Substitutions in a minibinder against a Saccharibacter DUF2849 protein

The target was a DUF2849 domain-containing protein from Saccharibacter.

Target sequence: MKRLSHLSPDECVLLTAARLLDGRIVWRGQDGRWFDRVAQATCLTAEESAAALEEATAQAARQGVMGVYPVVARKGAPPQPVSMKEHIRAFGPTVHPEFSYAPQPEASS

Starting binder sequence: MSREEQIEKLANAIYRNISSRKPPKKEDVIYILGNNMPPQYAEEIQRKLFEKIKKKDPGLFELIKKLLKEEAKKGDYYSEDAKKALKVLEEVEQ

A model of the two together, with the target as the first chain:
């Protein structure tokens, strides 16, 4: 937690988990609900994140998710997880869009 | 739902995700094993997953073993996760 509390001014904390029903990666957002898209994630301050993590972990089973943990992200729309591993969780691998948890792009626009 | 039941349910969901890829490529397997699992429970979920794959699809089990061995040798940021997953797979194999 101390390392999460030393965020740069442009960084925040996101909470992520796995949804039990379908194994999808989900992000905690408005009203403590879980969303498929990192764009819907609440950006928490380091100070806010400890209580939010505790609450999310306590609610996880009732909400059908497991494995809640914090992820450091750069603020933005959508926020950008700073590690390569977590960036791939949020946006999927670029060469395999069928594993993306964002809508898969079509050739058309 | 107990933690054990949650682990089994997530392993089943991941199995369905892998099995729906015909056939899965290396990147699919490494992505799922490295990214689709909460890190706090990854070993437990992998064990249940590999047990199910070994029983239901031995060909896929061997493919995953091959892919994990290849990834473990690369020395990139996935190699340590691949080594851990390979250890679990080899325990299940025995």
């Amino acid at each position: 937690m101390k390392r999460l509390s030393h965020l740069s001014p442009d960084e925040c904390v996101l909470l992520t988990a796995a949804r039990l029903l379908d194994g999808r990666i989900v992000w905690r957002g408005q009203d403590g609900r879980w969303f498929d898209r990192v764009a819907q994630a609440t950006c928490l301050t380091a100070e806010e994140s400890a209580a939010a993590l505790e609450e999310a972990t306590a609610q996880a089973a009732r909400q059908g998710v497991m494995g809640v943990y914090p992820v450091v992200a750069r603020k933005g729309a959508p926020p950008q997880p700073v590690s390569m591993k977590e960036h791939i969780r949020a946006f999927g691998p670029t060469v395999h869009p069928e594993f993306s948890y964002a809508p898969q792009p079509e050739a058309s626009s | 739902m107990s933690r054990e039941e949650q682990i089994e349910k997530l392993a089943n969901a991941i199995y369905r995700n892998i099995s729906s890829r015909k056939p899965p490529k290396k990147e699919d397997v490494i992505y799922i094993l490295g990214n689709n699992m909460p890190p706090q429970y990854a070993e437990e979920i992998q064990r249940k997953l590999f047990e199910k794959i070994k029983k239901k699809d031995p060909g896929l089990f061997e493919l995953i073993k091959k892919l994990l061995k290849e990834e473990a040798k690369k020395g990139d940021y996935y190699s340590e996760d691949a080594k851990k997953a390979l250890k679990v797979l080899e325990e299940v194999e025995q």

All structures and effects described here came from computational prediction, and none was confirmed by experiment.

The first variant made Y78H in helix 5 of the binder, where the tyrosine grazed target I88. Predicted affinity was essentially unchanged, and the starting design remained the parent. Histidine made the same marginal contact, suggesting that either ring was acceptable there.

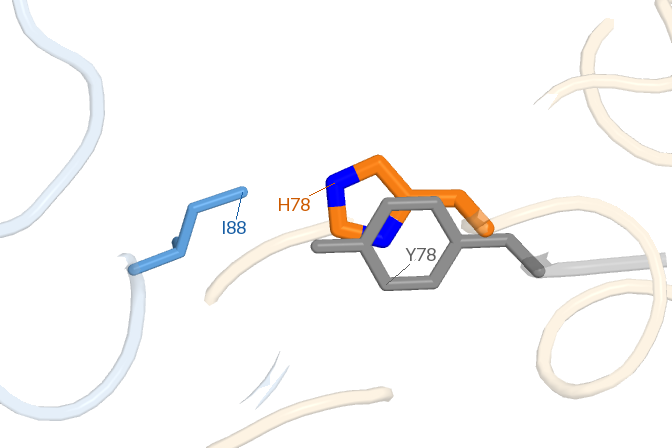
Y78H beside target I88, with the old side chain in gray, the new one in orange and the target in blue. Only one of the repeated predictions is pictured each time, with dashes for its possible hydrogen bonds; the discussion ignores those that don't recur across predictions.

E27D/M37R/Y78F changed a helix 2 glutamate with no steady target contact, a loop methionine that brushed target R89, and the tyrosine near target I88. It was predicted to bind worse and was dropped. D27 grazed target V95 and F78 packed against I88, while binder N35 lost its hydrogen bond to the target K85 backbone. R37 made a backbone hydrogen bond to R89 but brought positive charge close to both K85 and R89. Repulsion was a plausible cause, though it was not tested alone.

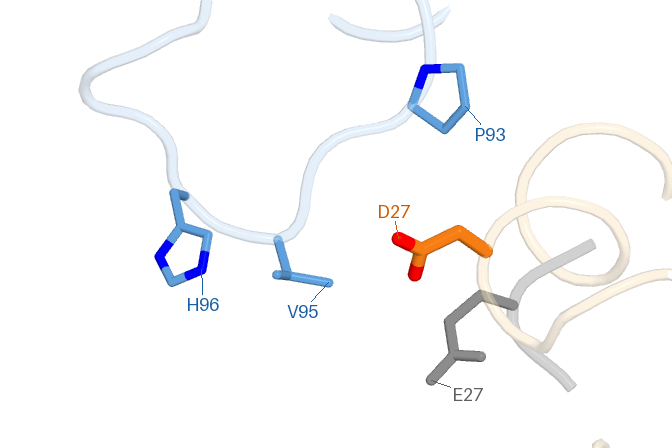
E27D with target P93, V95 and H96.

G34V replaced a helix 2 glycine that lay at the edge of contact with target K85. This was expected to enhance affinity, and the variant became the parent. The valine had no steady target contact. Nearby, binder N36 traded its hydrogen bond to the target G23 backbone for a backbone bond to R89, and binder Q40 lost its bond to the target G67 backbone. Any benefit was probably indirect, perhaps from restricting a flexible backbone.

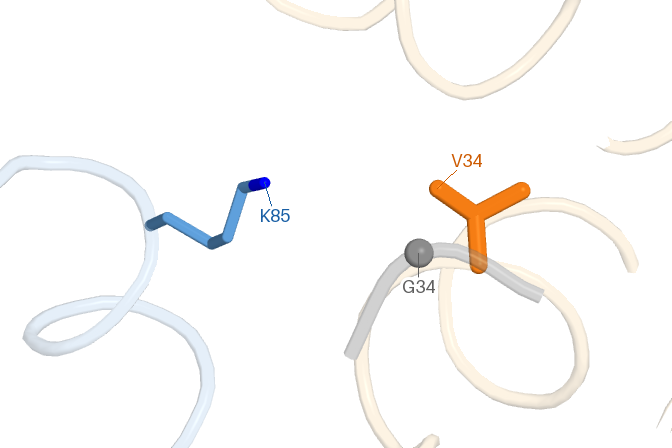
G34V with target K85.

In K9M/Y31F/I32V/K84E, binder K9 in helix 1 had packed against target L20, and Y31 in helix 2 against target I88, G92 and P93. Binder I32 and K84 had no steady contacts. Predicted affinity was higher, and all four substitutions were carried forward. M9 stayed on L20, F31 lay against target I25, I88 and P93, and V32 and E84 remained out of contact. Binder N36 switched back from target R89 to G23. Removing a charge and a hydroxyl beside nonpolar residues may have helped, but the individual contributions were unresolved.

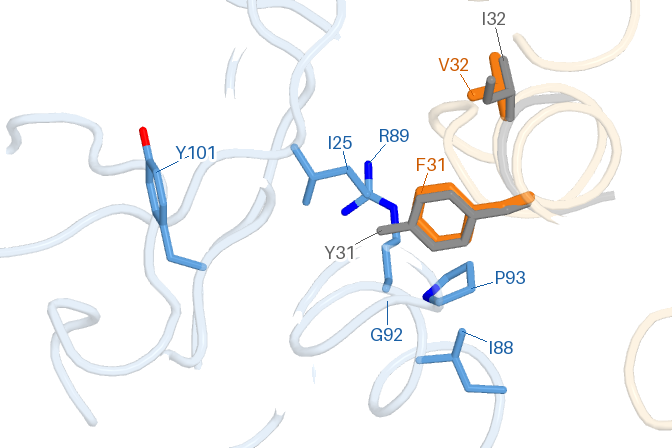
Y31F and I32V with target I25, I88, R89, G92, P93 and Y101.

A13E/P39W/Y41L/Y78N altered binder A13, which rested on target D22, loop residue P39 on target Y69, its neighbor Y41 on target M66 and G67, and Y78 near target I88. The variant was predicted to bind far worse, and the parent was kept. The complex could not be modelled with confidence, leaving no reliable contacts to interpret. A glutamate beside D22 and the reshaping of the loop were both possible causes.

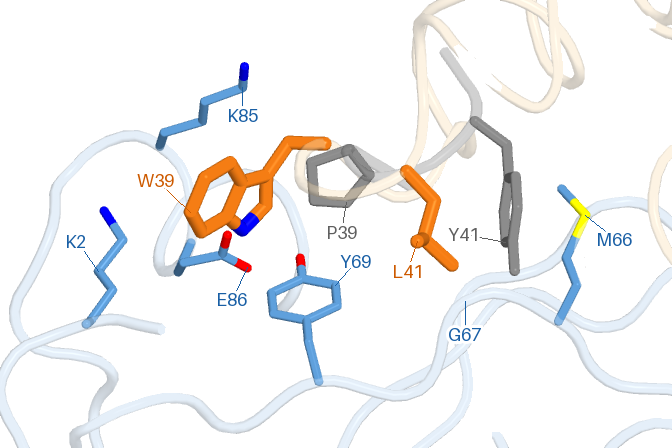
P39W and Y41L with target residues including M66, G67, Y69 and K85.

R16E/D28G/Y78D replaced a helix 1 arginine that hydrogen-bonded to the target L21 backbone, together with residues that lightly touched target T94 and I88, respectively. It was predicted to weaken binding and was set aside. E16 had no steady contact, G28 grazed target F99, and binder N17 lost its bond to the target D22 backbone. D78 formed a salt bridge with target K85, binder V34 and N35 gained hydrogen bonds to that lysine, and binder P38 gained contact with target M66. The losses along helix 1 may have outweighed these gains, since glutamate cannot replace arginine as a hydrogen bond donor.

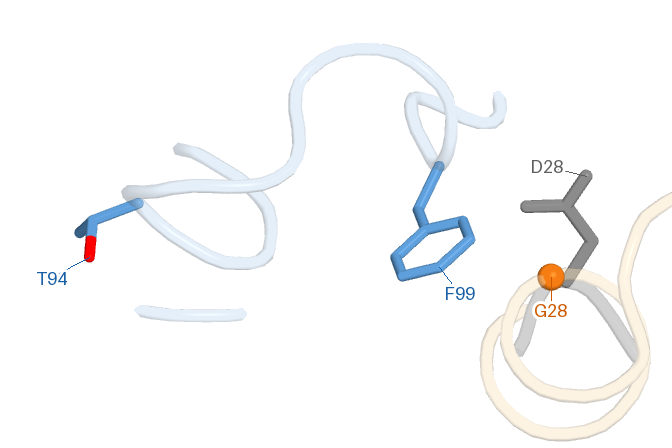
D28G with target T94 and F99.

R21I changed a binder loop residue that had no steady partner on the target. Predicted affinity stayed about the same, so the parent stood. Isoleucine packed against target F99, but this added hydrophobic contact brought no evident benefit.

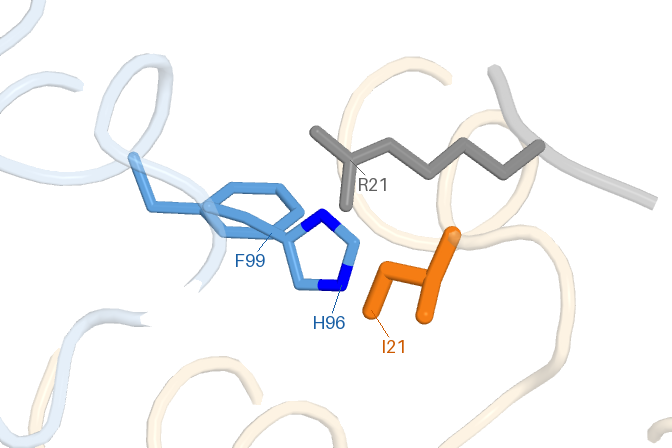
R21I with target H96 and F99.

I7M/P38Y/P39W/Q40V combined a change at binder I7, which touched target M66, with three in the loop after helix 2. There, P38 had packed against target A18 and G67, P39 against Y69, and Q40 against G67 while hydrogen-bonding to the V68 backbone. The set was expected to reduce affinity sharply and was not kept. M7 still reached M66, but Y38 only brushed target R89, and W39 and V40 had no steady contacts. Binder N36 and Y41 also lost their contacts with target G23 and G67, respectively. The loop seemed to have come away, perhaps because bulky aromatics could not reproduce the compact shape of the prolines.

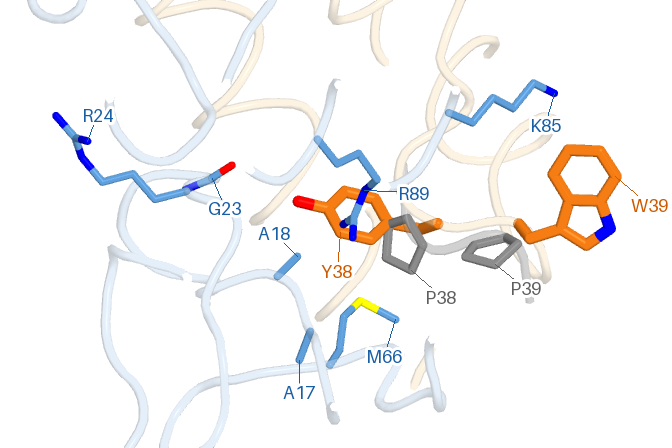
P38Y and P39W with target residues including A18, G23, M66, K85 and R89.

M37P placed a proline in the same binder loop, where methionine had grazed target R89. No appreciable change in binding was predicted, and the parent was retained. Proline also grazed R89, while binder N36 gained a backbone hydrogen bond to that residue and Q40 regained its bond to the target G67 backbone. The methionine side chain appeared dispensable.

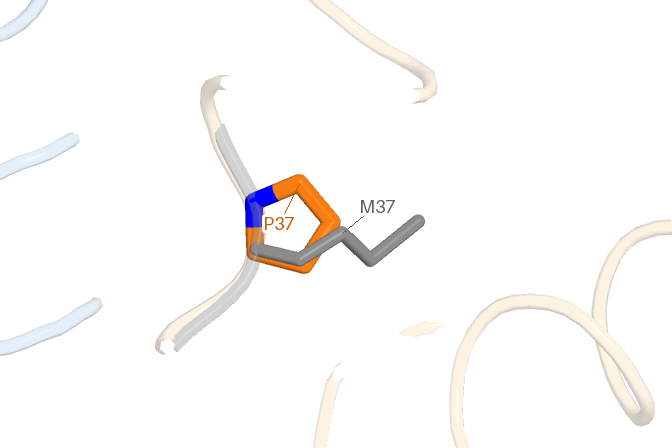
M37P, with no target residue close enough to be drawn.

M9I exchanged the binder methionine lying against target L20 for another hydrophobic residue. Predicted affinity was lower, so M9 stayed. Isoleucine still packed against L20, and binder Q40 gained a bond to the target G67 backbone, so the contacts did not explain the decline. A side chain branched near the backbone may have suited this helical position less well.

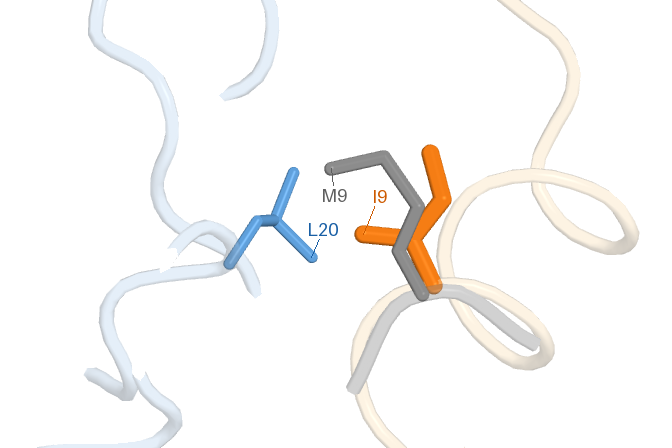
M9I with target L20.

Y77R replaced a binder loop tyrosine that sat against target M84 and I88. The substitution was expected to reduce affinity and was discarded. Arginine reached the same residues, and binder Y78 gained packing against I88. An aromatic ring probably covered this nonpolar patch better than a flexible, charged chain, particularly with target K85 and R89 on the same helix.

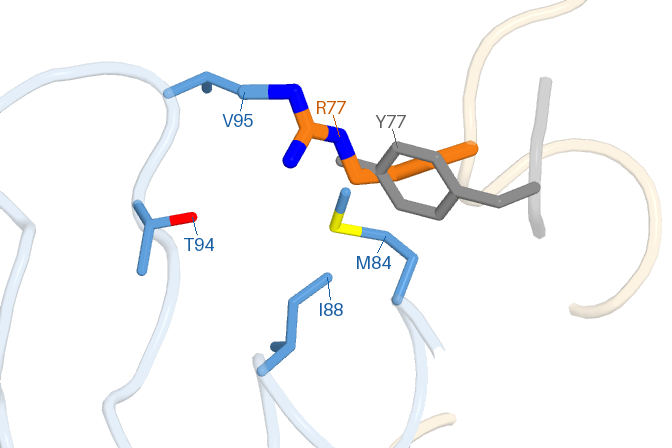
Y77R with target M84, I88, T94 and V95.

D81V removed the aspartate in binder helix 5 that packed against target K85 and formed a salt bridge with it. This variant was predicted to bind worse, leaving the parent in place. Valine made no steady target contact. With only one residue changed, the lost charge pair was the likely explanation.

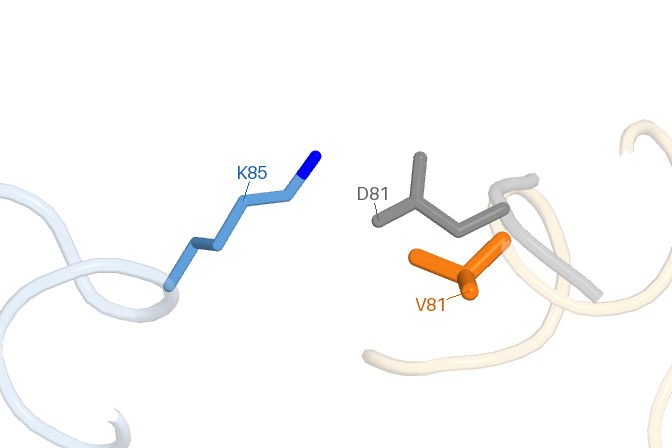
D81V with target K85.

P39K/Q40N/A42S changed the binder proline on target Y69, the glutamine that engaged target G67 and V68, and a helix 3 alanine with no steady contact. Predicted affinity was much lower, and the variant was dropped. K39 still lay against Y69, but N40 and S42 had no steady contacts, and binder P38 lost target G67. A shorter amide and the loss of proline's rigidity may together have loosened the loop.

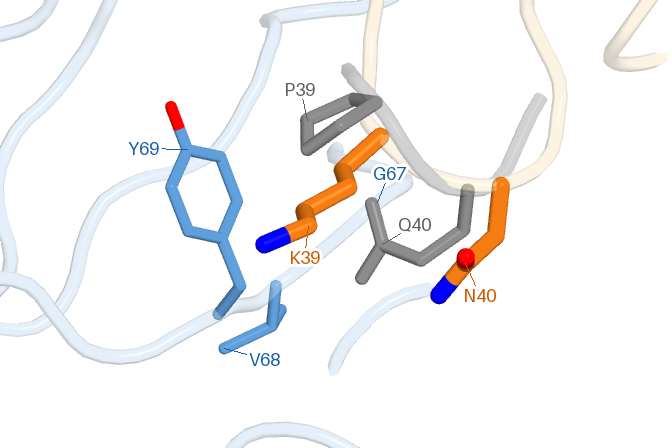
Q40N and P39K with target G67, V68 and Y69.

M1F replaced the binder's N-terminal methionine, which made only glancing contact with target L20. It was predicted to weaken binding greatly, and the parent was unchanged. Phenylalanine had no steady target contact. So small a difference at the interface did not account for an effect of this size.

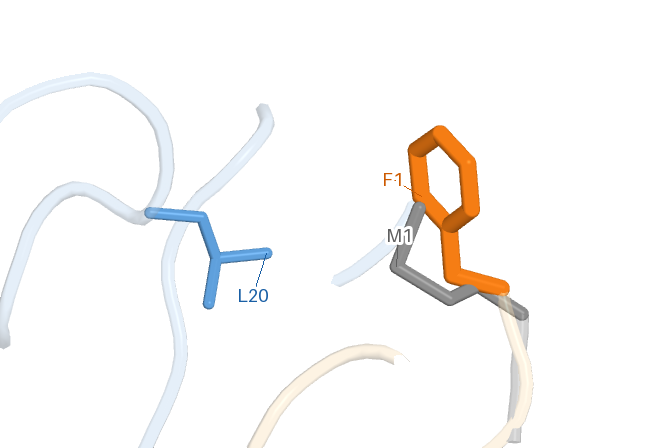
M1F with target L20.

M37P/E43K/Q46L revisited the binder methionine near target R89 and added substitutions at two helix 3 positions without steady contacts. The combination was predicted to strengthen binding and became the parent. None of the new residues held a contact with the target. Binder V34 gained a backbone hydrogen bond to target K85, P38 packed against target M66, and Q40 bonded to the target G67 backbone, while N17 lost its bond to target D22. Because M37P alone had been neutral, the gain probably required one or both helix 3 changes, perhaps through better seating of the adjacent loop.

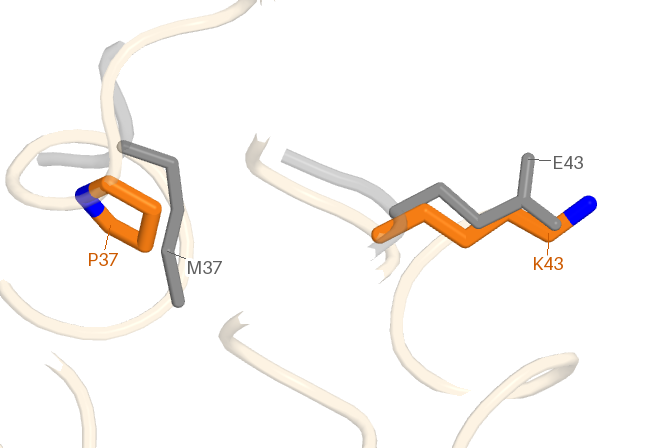
M37P and E43K, with no target residue close enough to be drawn.

L67W enlarged a residue in binder helix 4 that had no steady contact with the target. The variant was predicted to bind better and was adopted as the parent. Tryptophan made no steady contact either, so the interface offered no direct explanation. It may have altered packing within the binder.

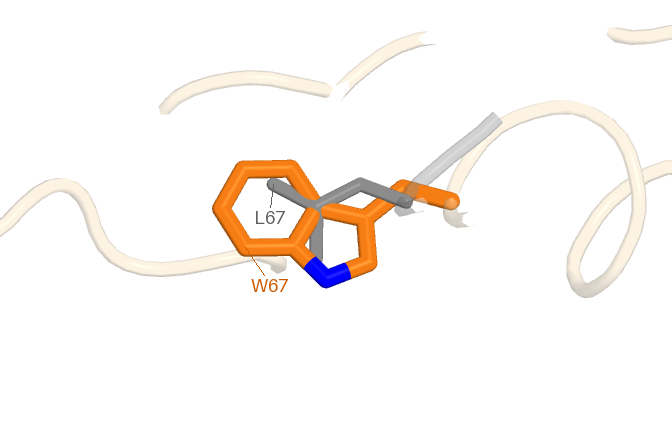
L67W, with no target residue close enough to be drawn.

P39L/Q40N/E84K changed binder P39 on target Y69, Q40, which packed against target G67 and Y69 and hydrogen-bonded to the G67 and V68 backbones, and the noncontacting E84. Predicted affinity was lower, and the parent was kept. L39 stayed on Y69 and N40 preserved the packing and the V68 bond, but the G67 bond disappeared. Binder K84 made no steady contact. Binder P38 shifted from target M66 toward Y69, F31 lost target R89, and D81 gained packing against target K85. A less exact fit of the loop was plausible, although the charge reversal could also have contributed.

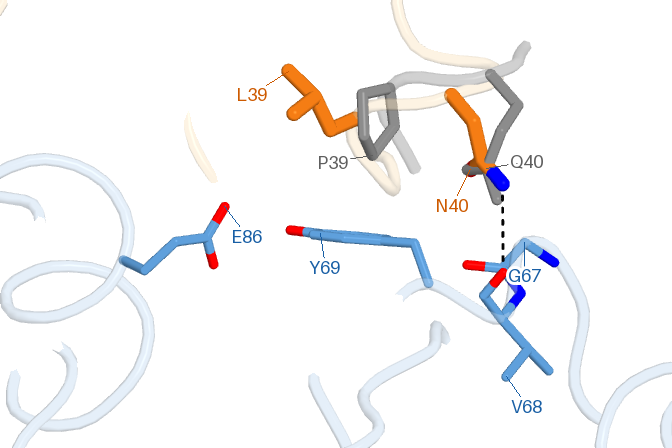
Q40N and P39L with target G67, V68, Y69 and E86.

The best design overall was the L67W variant, which carried K9M/Y31F/I32V/G34V/M37P/E43K/Q46L/L67W/K84E. It was predicted to bind far better than the starting design, with a confidently modelled interface.

Final binder sequence: MSREEQIEMLANAIYRNISSRKPPKKEDVIFVLVNNPPPQYAKEILRKLFEKIKKKDPGLFELIKKWLKEEAKKGDYYSEDAKEALKVLEEVEQ

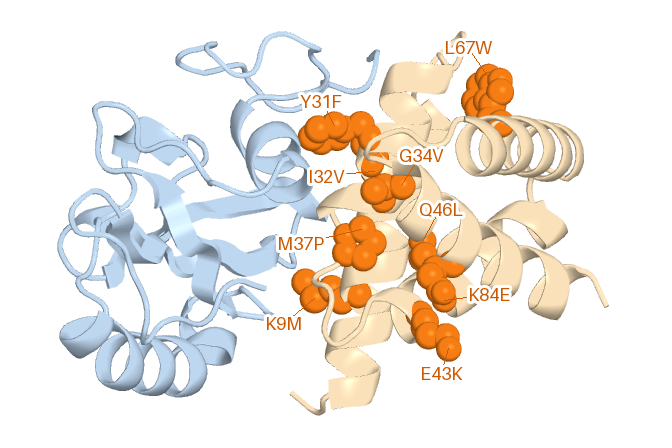
The final complex, with the target in pale blue, the binder in pale orange and the side chains that differ from the start as orange spheres.

The predictions favored nonpolar coverage of the target, supported by hydrogen bonds to its backbone. In helix 1, binder Q6, M9 and L10 covered target L20, with Q6 and L10 also reaching M66. Methionine was preferred to isoleucine at binder position 9, the small A13 sat against target D22, and R16 bonded to the target L21 backbone. In helix 2, binder F31 supplied an aromatic ring for target I25, I88 and P93, and N36 an amide for the target G23 backbone. Binder R21, D28 and F31 also met the target's tail around P105 in the final model, although the value of those contacts was not established.

Against target M66 through Y69, the predictions favored keeping the binder loop of P38, P39, Q40 and Y41, with its compact prolines and a glutamine long enough to bond to both G67 and V68. Every variant that replaced P39 had lower predicted affinity, though each carried other substitutions. Single changes gave clearer support for tyrosine at binder position 77, against target M84 and I88, and an acidic residue at position 81, opposite target K85. The results argued against bulky replacements in the loop, phenylalanine at the binder's N-terminus and, more tentatively, added positive charge facing target K85 and R89. They also favored valine at binder position 34 and tryptophan at 67, whose side chains appeared to help without holding the target themselves.